# Tuning an antibody against a DUF4258 domain-containing protein

The target, a DUF4258 domain-containing protein from Micromonosporaceae: MPELWPEGTEWDDGNFGHATAHGISADEIDQVIANGPVYRRNKRGRSADYLALGTTDGGRRVVVAVEWRPATRRVRPITAWEEGQ

The starting antibody Fv, with heavy and light chains each numbered sequentially: VH: QVQLQESGPGLVKPSETLSLTCTVSGYSIDDGDYLGWIRQPPGKGLEWIGSIEVGVTPFYNPSLKTRVTISVDTSKNQFSLKLSSVTAADTAVYYCARSDDDDESESEYYPGAFDIWGQGTMVTVSS VL: QSALTQPPSASGSPGQSVTISCTGTSSDFGGSTNVSWYQQHPGKAPKLMIYETSKRASGVPDRFSGSKSGNTASLTVSGLQAEDEADYYCSSGDLFVPYVFGGGTKLTVL

The predicted pose of the binder on its target:
């Protein structure tokens, strides 16, 4: 599998609501992806392919579960939450 | 039968790079398991160094991440550790290990525990 | 993620039960973090005993059991045998630092 180098996030009508439902804004999700997060593969059979582990510009430690979109080289957020407390 | 075996120099000089290889047999590392390096200084406890899954950027213990590189050679079924700028504090037994993260786990997002370990190799940092 | 605290030693006589504790802060054990336990005999690699807090690894006798309450995880070894004399490490973490080990407990069988 090629190394994951996303060029950005992908937002549409299908993901905005549930990706932002747990207190992490779309802007904060975009920041996490832009700030060079660590990617880990999610378990097989999940809707999200990877977990992006990173920080917002404000220093919040955030996990974003994403689908990888190879045709556009973007990640599509599925859900996000702040890790730790 | 899955086996992991560490190899590399047992003696490294201060300021040089510690370099170890873990050879995996009994399965292909392409199968999506997490592979990790753990160390144990003499008479002390265990410390996770970092982990990798093939095709994904490795992740590291924050206390070491500026000095650590973990990489995979799928053609040799091996993964490696490089630790730069070593000091006496890096003297330890180094283990490679596997974490099997299958769908039977109740943990939704967390990587699994290390269920298979190599025998360990002692690395001494000394002039 | 903070260090996990284990007692440095524990002991029991053959046939008795011993419980080894592993205490973290609320940030160490908050949410969905799981605890693993490893046994290590002198000169040997660690061996996974318990994963996901209470599940026994393959081949581990049922006299080894794990549990967690609040910020304390426990490994209980019942029916102590001489071969149980070893070091025991707990491990837990969060998604950013998934493997934090406790300091270890030396279990002595008297």
């Amino acid at each position: 599998m090629p190394e994951l180098w996303p060029e950005g996030t992908e937002w549409d009508d299908g993901n905005f609501g549930h990706a932002t439902a747990h207190g992490i804004s779309a802007d904060e999700i975009d920041q996490v992806i832009a700030n060079g997060p660590v990617y880990r593969r999610n378990k097989r059979g999940r809707s999200a392919d990877y977990l992006a582990l990173g920080t917002t510009d404000g220093g919040r430690r955030v996990v974003v579960a994403v689908e990888w979109r190879p045709a556009t080289r973007r990640v599509r957020p599925i859900t996000a939450w702040e890790e730790g407390q | 039968q899955v086996q992991l075996q560490e190899s590399g120099p047992g003696l490294v000089k201060p300021s040089e790079t510690l370099s170890l290889t873990c050879t995996v047999s009994g399965y292909s590392i392409d199968d999506g398991d997490y592979l990790g390096w753990i160390r144990q200084p003499p008479g002390k406890g265990l410390e996770w160094i970092g982990s990798i899954e093939v095709g994904v950027t490795p992740f590291y213990n924050p206390s070491l991440k500026t000095r650590v590189t973990i990489s995979v050679d799928t053609s040799k079924n091996q993964f490696s550790l490089k630790l730069s700028s070593v000091t006496a504090a890096d003297t330890a037994v180094y283990y490679c290990a596997r974490s099997d993260d299958d769908d039977e786990s109740e943990s939704e997002y967390y990587p699994g525990a290390f269920d298979i370990w190599g025998q360990g190799t002692m690395v001494t940092v000394s002039s | 993620q903070s260090a996990l605290t284990q007692p440095p030693s524990a002991s029991g006589s053959p046939g008795q039960s011993v419980t080894i504790s592993c205490t973290g802060t609320s940030s160490d054990f908050g949410g969905s973090t799981n605890v693993s336990w490893y046994q290590q005999h002198p000169g040997k690699a660690p061996k996974l005993m318990i994963y996901e807090t209470s599940k026994r690894a393959s081949g581990v006798p049922d006299r080894f059991s794990g549990s967690k309450s609040g910020n304390t995880a426990s490994l209980t070894v019942s029916g102590l045998q001489a071969e149980d004399e070893a070091d025991y490490y707990c491990s837990s973490g969060d998604l950013f630092v998934p493997y934090v080990f406790g300091g270890g407990t030396k279990l002595t069988v008297l």

Every structure and binding outcome here is a computational prediction, not an assay result.

## Step 1: Heavy 53

Could tyrosine in place of heavy Glu53 give a tighter predicted hold?

Result: No, a far looser one. In CDR-H2, the glutamate lies against target Arg41 and forms a salt bridge with it. The variant has no reliable pose, suggesting that the starting interface depends on this charge pair. The starting design remains the incumbent.

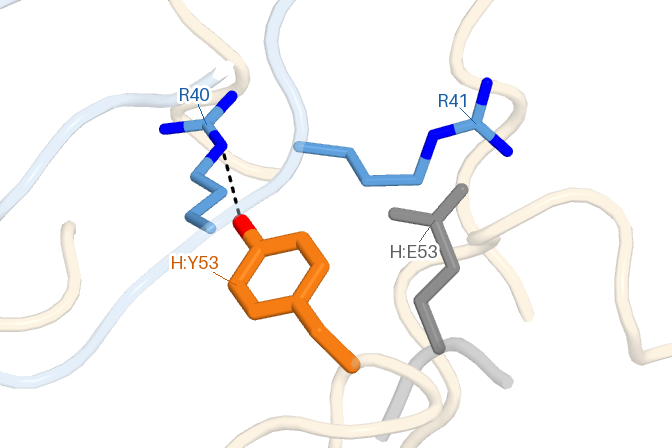
Tyrosine in place of heavy Glu53 near target Arg40 and Arg41, with the old side chain gray, the new one orange and target residues blue. Here and below, any dashes link polar atoms that lie close in one sampled model; the text follows the consensus of the predictions, so the two can differ.

## Step 2: Heavy 34, light 27 and 96

How do histidine in place of heavy Tyr34, asparagine in place of light Ser27 and leucine in place of light Phe96 affect binding?

Result: They erode predicted binding and are dropped. In CDR-L3, Phe96 covers target Leu53, Gly54, Arg61, Val62, Val63 and Glu83, whereas the smaller leucine reaches only Leu53. Heavy 34, Glu53 and Val54 all lose their bonds to target Arg41, with Glu53 turning to Arg40. Either loss could matter; light 27 stays peripheral.

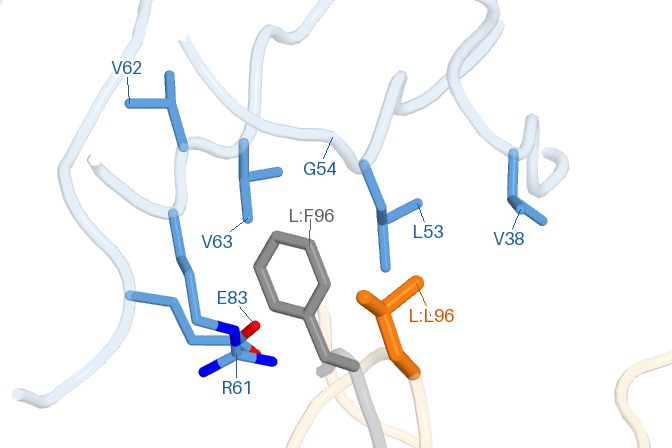
Leucine in place of light Phe96, with target Leu53, Arg61 and Val63.

## Step 3: Heavy 59 and 101, light 98

Do leucine in place of heavy Phe59, tyrosine in place of heavy Asp101 and phenylalanine in place of light Pro98 push affinity up or down?

Result: Sharply down, in the prediction. In the incumbent, Phe59 rests on target Val38 and Arg40, Asp101 meets Lys43, and Pro98 grazes Arg40. No dependable pose emerges to single out a cause, and none of the changes is kept.

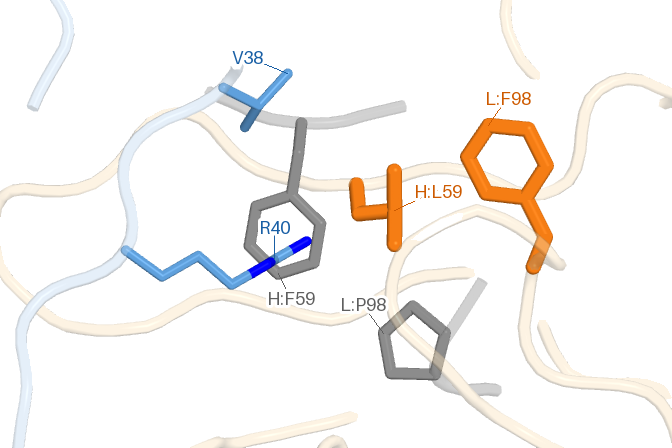
Leucine in place of heavy Phe59 and phenylalanine in place of light Pro98, near target Val38 and Arg40.

## Step 4: Heavy 34 and 59

Would aspartate in place of heavy Tyr34 and leucine in place of heavy Phe59 strengthen the grip?

Result: Yes, predicted binding strengthens, making this the incumbent. Position 34, in CDR-H1, trades a hydrogen bond to the target's Arg41 backbone for a salt bridge with Arg40. Leu59 keeps contact with Arg40 and exchanges target Val38 for Leu53. Charge pairing and hydrophobic fit may both contribute.

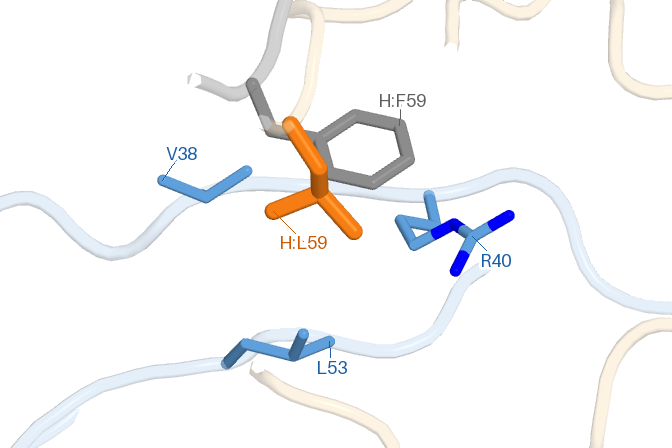
Leucine in place of heavy Phe59, with target Val38, Arg40 and Leu53.

## Step 5: Heavy 105, light 94

Do threonine in place of heavy Ser105 and threonine in place of light Asp94 reduce binding?

Result: Yes, predicted binding falls steeply, so both are discarded. Neutral Thr94 still touches target Glu83 but forfeits the salt bridge to Arg61, which may outweigh any relief from repulsion by Glu83. Heavy 105 also loses its faint contact with target Lys43 and Arg46.

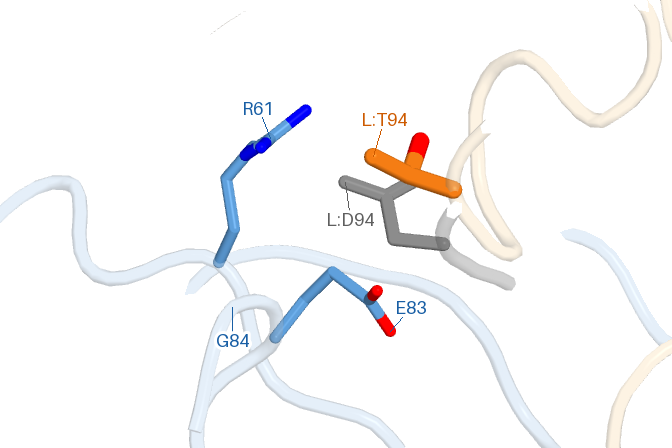
Threonine in place of light Asp94, beside target Arg61 and Glu83.

## Step 6: Heavy 34 and 56, light 96

Are glutamine in place of heavy Asp34, tryptophan in place of heavy Val56 and aspartate in place of light Phe96 enhancing, neutral or detrimental?

Result: Strongly detrimental to predicted affinity, with no trustworthy pose. Glutamine cannot form the salt bridge to target Arg40, tryptophan may crowd Tyr39 and Arg40, and aspartate brings charge to Phe96's partly hydrophobic patch. Any could be responsible. The incumbent stands.

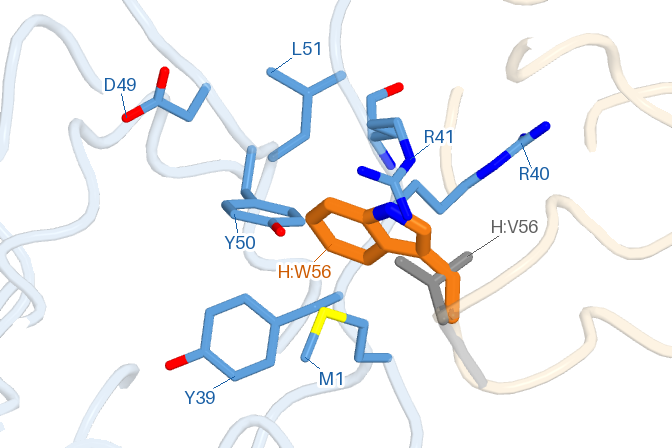
Tryptophan in place of heavy Val56, laid onto the earlier pose near target Tyr39, Arg40 and Tyr50.

## Step 7: Heavy 109, light 95

Could tryptophan in place of heavy Tyr109 and asparagine in place of light Leu95 tighten the hold?

Result: No, the modelled hold loosens, and neither is kept. In CDR-H3, Trp109 retains the tyrosine's target partners, Asn42, Leu51 and Trp81. Asn95 adds a hydrogen bond to target Glu83 but leaves Leu51 and Val63, while heavy Tyr110 loses its own bond to Glu83. The new polar contact probably cannot repay the lost hydrophobic packing.

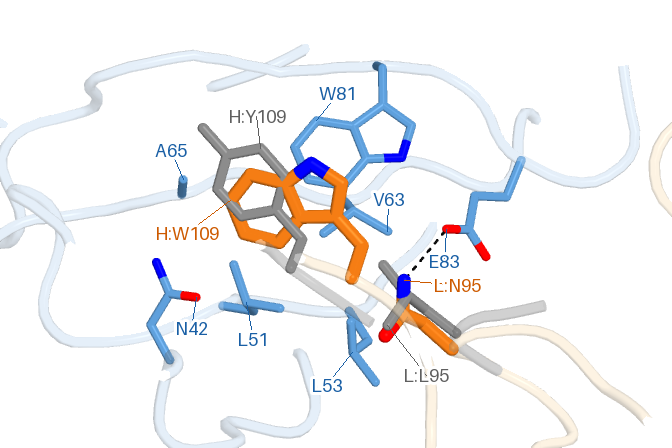
Asparagine in place of light Leu95 and tryptophan in place of heavy Tyr109, with target Leu51, Val63, Trp81 and Glu83.

## Step 8: Heavy 32

What does arginine in place of heavy Gly32 do to binding?

Result: It leaves predicted binding about as is. The glycine has no lasting target contact, while the arginine lies against target Arg44. Added packing and repulsion between like charges may cancel. The incumbent stays.

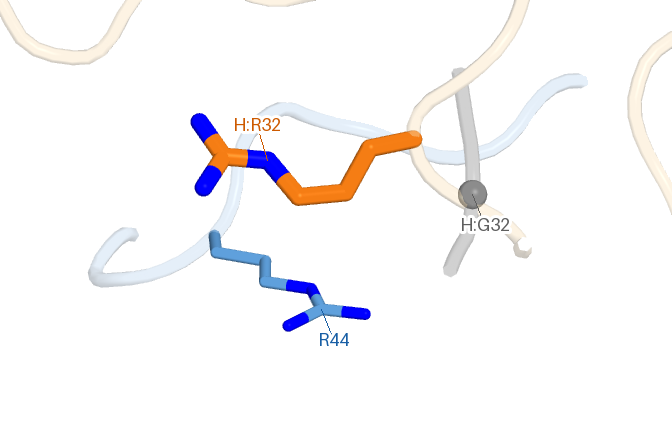
Arginine in place of heavy Gly32, beside target Arg44.

## Step 9: Heavy 31, 57 and 109

Which way do tyrosine in place of heavy Asp31, valine in place of heavy Thr57 and leucine in place of heavy Tyr109 move affinity?

Result: Far down, as computed, and all are dropped. Asp31 has no stable partner and Thr57 touches target Val38, while Tyr109 covers Asn42, Leu51 and Trp81. Losing that ring is a plausible cause, but there is no credible pose to confirm it.

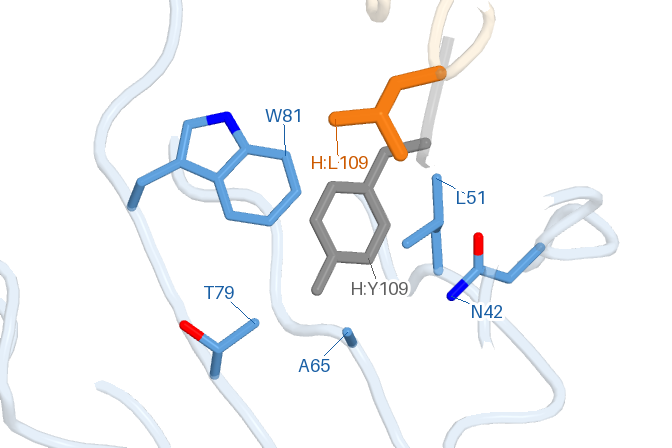
Leucine in place of heavy Tyr109, near target Asn42, Leu51 and Trp81.

## Step 10: Heavy 102

Would tyrosine in place of heavy Asp102 strengthen the grip?

Result: No, the predicted grip weakens greatly, and the pose becomes uncertain. Asp102 only brushes target Lys43, so contacts do not explain this. It may support the shape of CDR-H3 or its attraction to the target's basic loop. The aspartate stays.

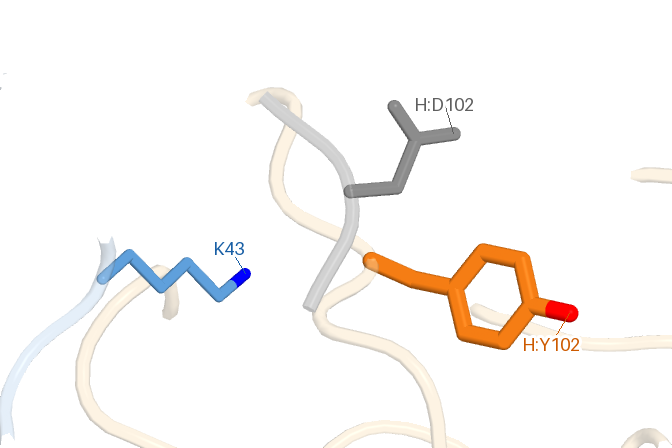
Tyrosine in place of heavy Asp102, laid onto the earlier pose near target Lys43.

## Step 11: Heavy 101 and 103, light 27

Do threonine in place of heavy Asp101, glutamine in place of heavy Asp103 and proline in place of light Ser27 reduce binding?

Result: Yes, severely, in a prediction that yields no reliable pose. In the incumbent, Asp101 meets target Lys43, Asp103 has no consistent partner, and Ser27 touches Gly84 and Gln85. Removing two acids near a basic loop may hurt, as may stiffening CDR-L1 with proline. Nothing carries forward.

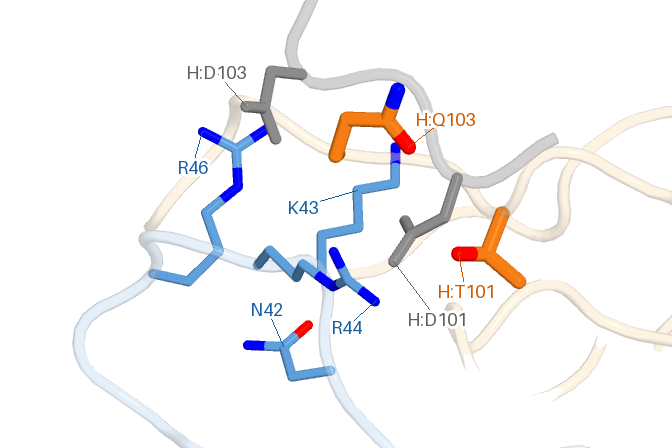
Threonine in place of heavy Asp101 and glutamine in place of heavy Asp103, laid onto the earlier pose near target Lys43, Arg44 and Arg46.

## Step 12: Heavy 57

Is serine in place of heavy Thr57 enhancing, neutral or detrimental?

Result: Roughly neutral for predicted affinity. Without threonine's methyl group, packing against target Val38 fades to a glancing touch, suggesting that this contact is worth little. Heavy Tyr110 gains a backbone hydrogen bond to target Lys43. The incumbent is unchanged.

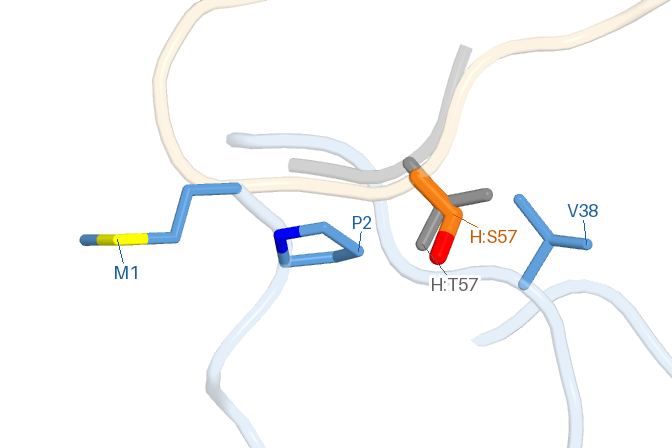
Serine in place of heavy Thr57, near target Pro2 and Val38.

## Step 13: Heavy 56

Could leucine in place of heavy Val56 give a tighter hold?

Result: Yes, the predicted hold tightens, and this becomes the incumbent. The longer side chain keeps target Tyr39 and Arg40 and also reaches Arg41, probably filling space that valine leaves open. Nearby, heavy Glu53 gains a salt bridge with target Arg40 as heavy Leu59 loses touch with that arginine.

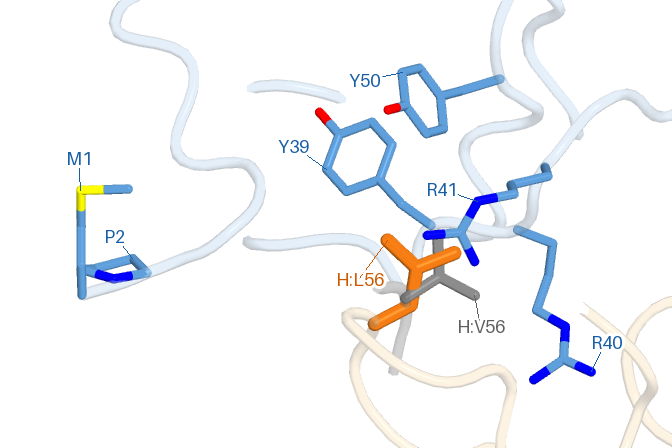
Leucine in place of heavy Val56, with target Tyr39, Arg40 and Arg41.

## Step 14: Heavy 32, 34 and 109

How do threonine in place of heavy Gly32, serine in place of heavy Asp34 and phenylalanine in place of heavy Tyr109 affect binding?

Result: Predicted binding stays much the same, so the incumbent remains. Thr32 makes no lasting contact, and Ser34 holds target Arg40 by a hydrogen bond instead of a salt bridge. Phe109 keeps target Asn42, Leu51 and Trp81, suggesting that the ring matters more than the hydroxyl.

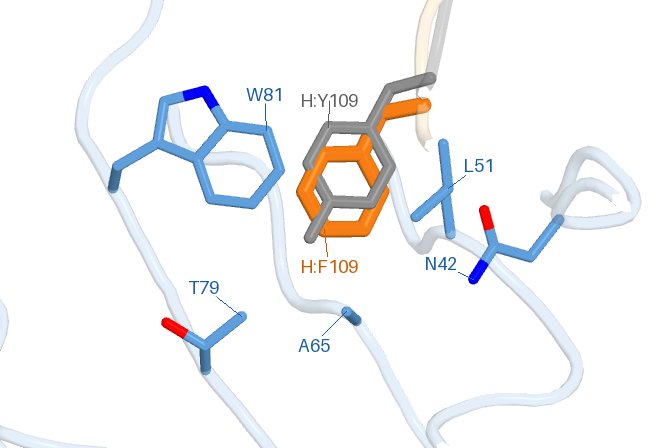
Phenylalanine in place of heavy Tyr109, with target Asn42, Leu51 and Trp81.

## Step 15: Heavy 53, 57 and 106

Do tyrosine in place of heavy Glu53, aspartate in place of heavy Thr57 and aspartate in place of heavy Glu106 push affinity up or down?

Result: Up, in the prediction, giving a new incumbent. Tyr53 gives up salt bridges to target Arg40 and Arg41 but packs against both, while heavy Ser51 gains a hydrogen bond to Arg40. Asp57 stays marginal and Asp106 has no settled contact. The same tyrosine fares badly in step 1; perhaps Asp34 now supplies the needed charge, though no change is isolated here.

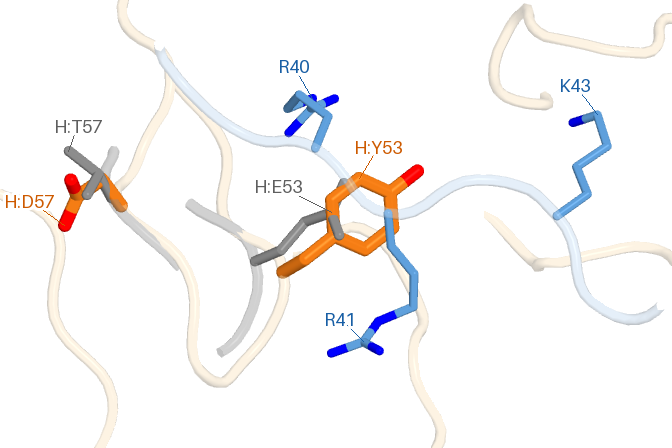
Tyrosine in place of heavy Glu53 and aspartate in place of heavy Thr57, with target Arg40 and Arg41.

## Step 16: Light 95, 96 and 99

Would isoleucine in place of light Leu95, methionine in place of light Phe96 and lysine in place of light Tyr99 strengthen the grip?

Result: No, the predicted grip is much weaker, and all are rejected. Ile95 trades target Leu51, Val63, Trp81 and Glu83 for Leu53 alone, and Met96 loses Gly54, Val62 and Val63. Lys99 loses tyrosine's slight contact with target Arg40. The pose shifts, and heavy Asp34, Ser51 and Tyr53 all release Arg40, suggesting that CDR-L3 helps position the heavy chain.

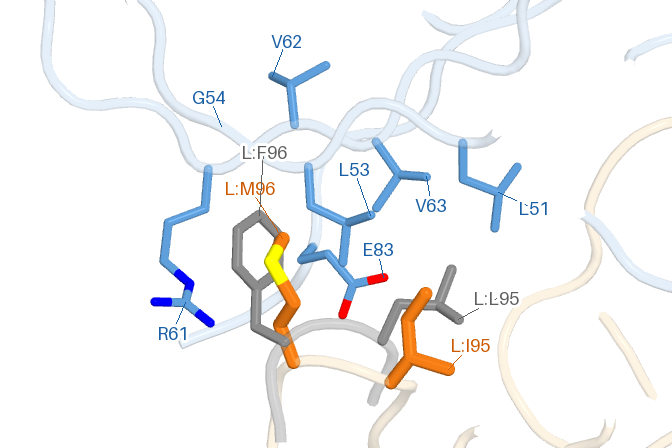
Methionine in place of light Phe96 and isoleucine in place of light Leu95, with target Leu51, Leu53, Val63 and Glu83.

## The final design

The best design comes from step 15: VH: QVQLQESGPGLVKPSETLSLTCTVSGYSIDDGDDLGWIRQPPGKGLEWIGSIYVGLDPLYNPSLKTRVTISVDTSKNQFSLKLSSVTAADTAVYYCARSDDDDESDSEYYPGAFDIWGQGTMVTVSS VL: QSALTQPPSASGSPGQSVTISCTGTSSDFGGSTNVSWYQQHPGKAPKLMIYETSKRASGVPDRFSGSKSGNTASLTVSGLQAEDEADYYCSSGDLFVPYVFGGGTKLTVL

It carries heavy Asp34, Tyr53, Leu56, Asp57, Leu59 and Asp106, with the light chain unchanged. Its interface is modelled with confidence, and it is predicted to bind far better than the start.

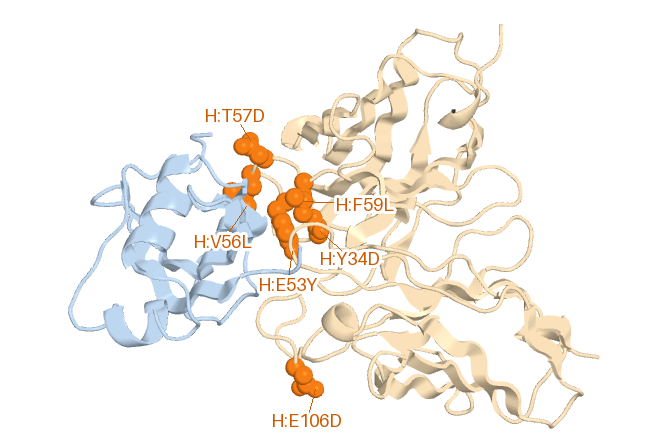
The final complex, with the target pale blue, the binder pale orange and side chains that differ from the start as orange spheres.

## What this target wants

Around target Arg40 and Arg41, the predictions favor polar partners combined with close packing: aspartate at heavy 34 (serine seems tolerable), serine at heavy 51, and leucines at heavy 56 and 59. Tyrosine at heavy 53 appears to suit only this remodelled setting.

On the hydrophobic surface of target Leu51, Leu53, Val63 and Trp81, they favor an aromatic ring at heavy 109, leucine at light 95 and phenylalanine at light 96. Near target Lys43, Arg44 and Arg46, they favor keeping the aspartates at heavy 101 to 103.

The changes to avoid are replacing heavy Asp102 with tyrosine and, judging only from combined changes, neutralizing light Asp94 or putting polar or differently shaped side chains at light 95 and 96.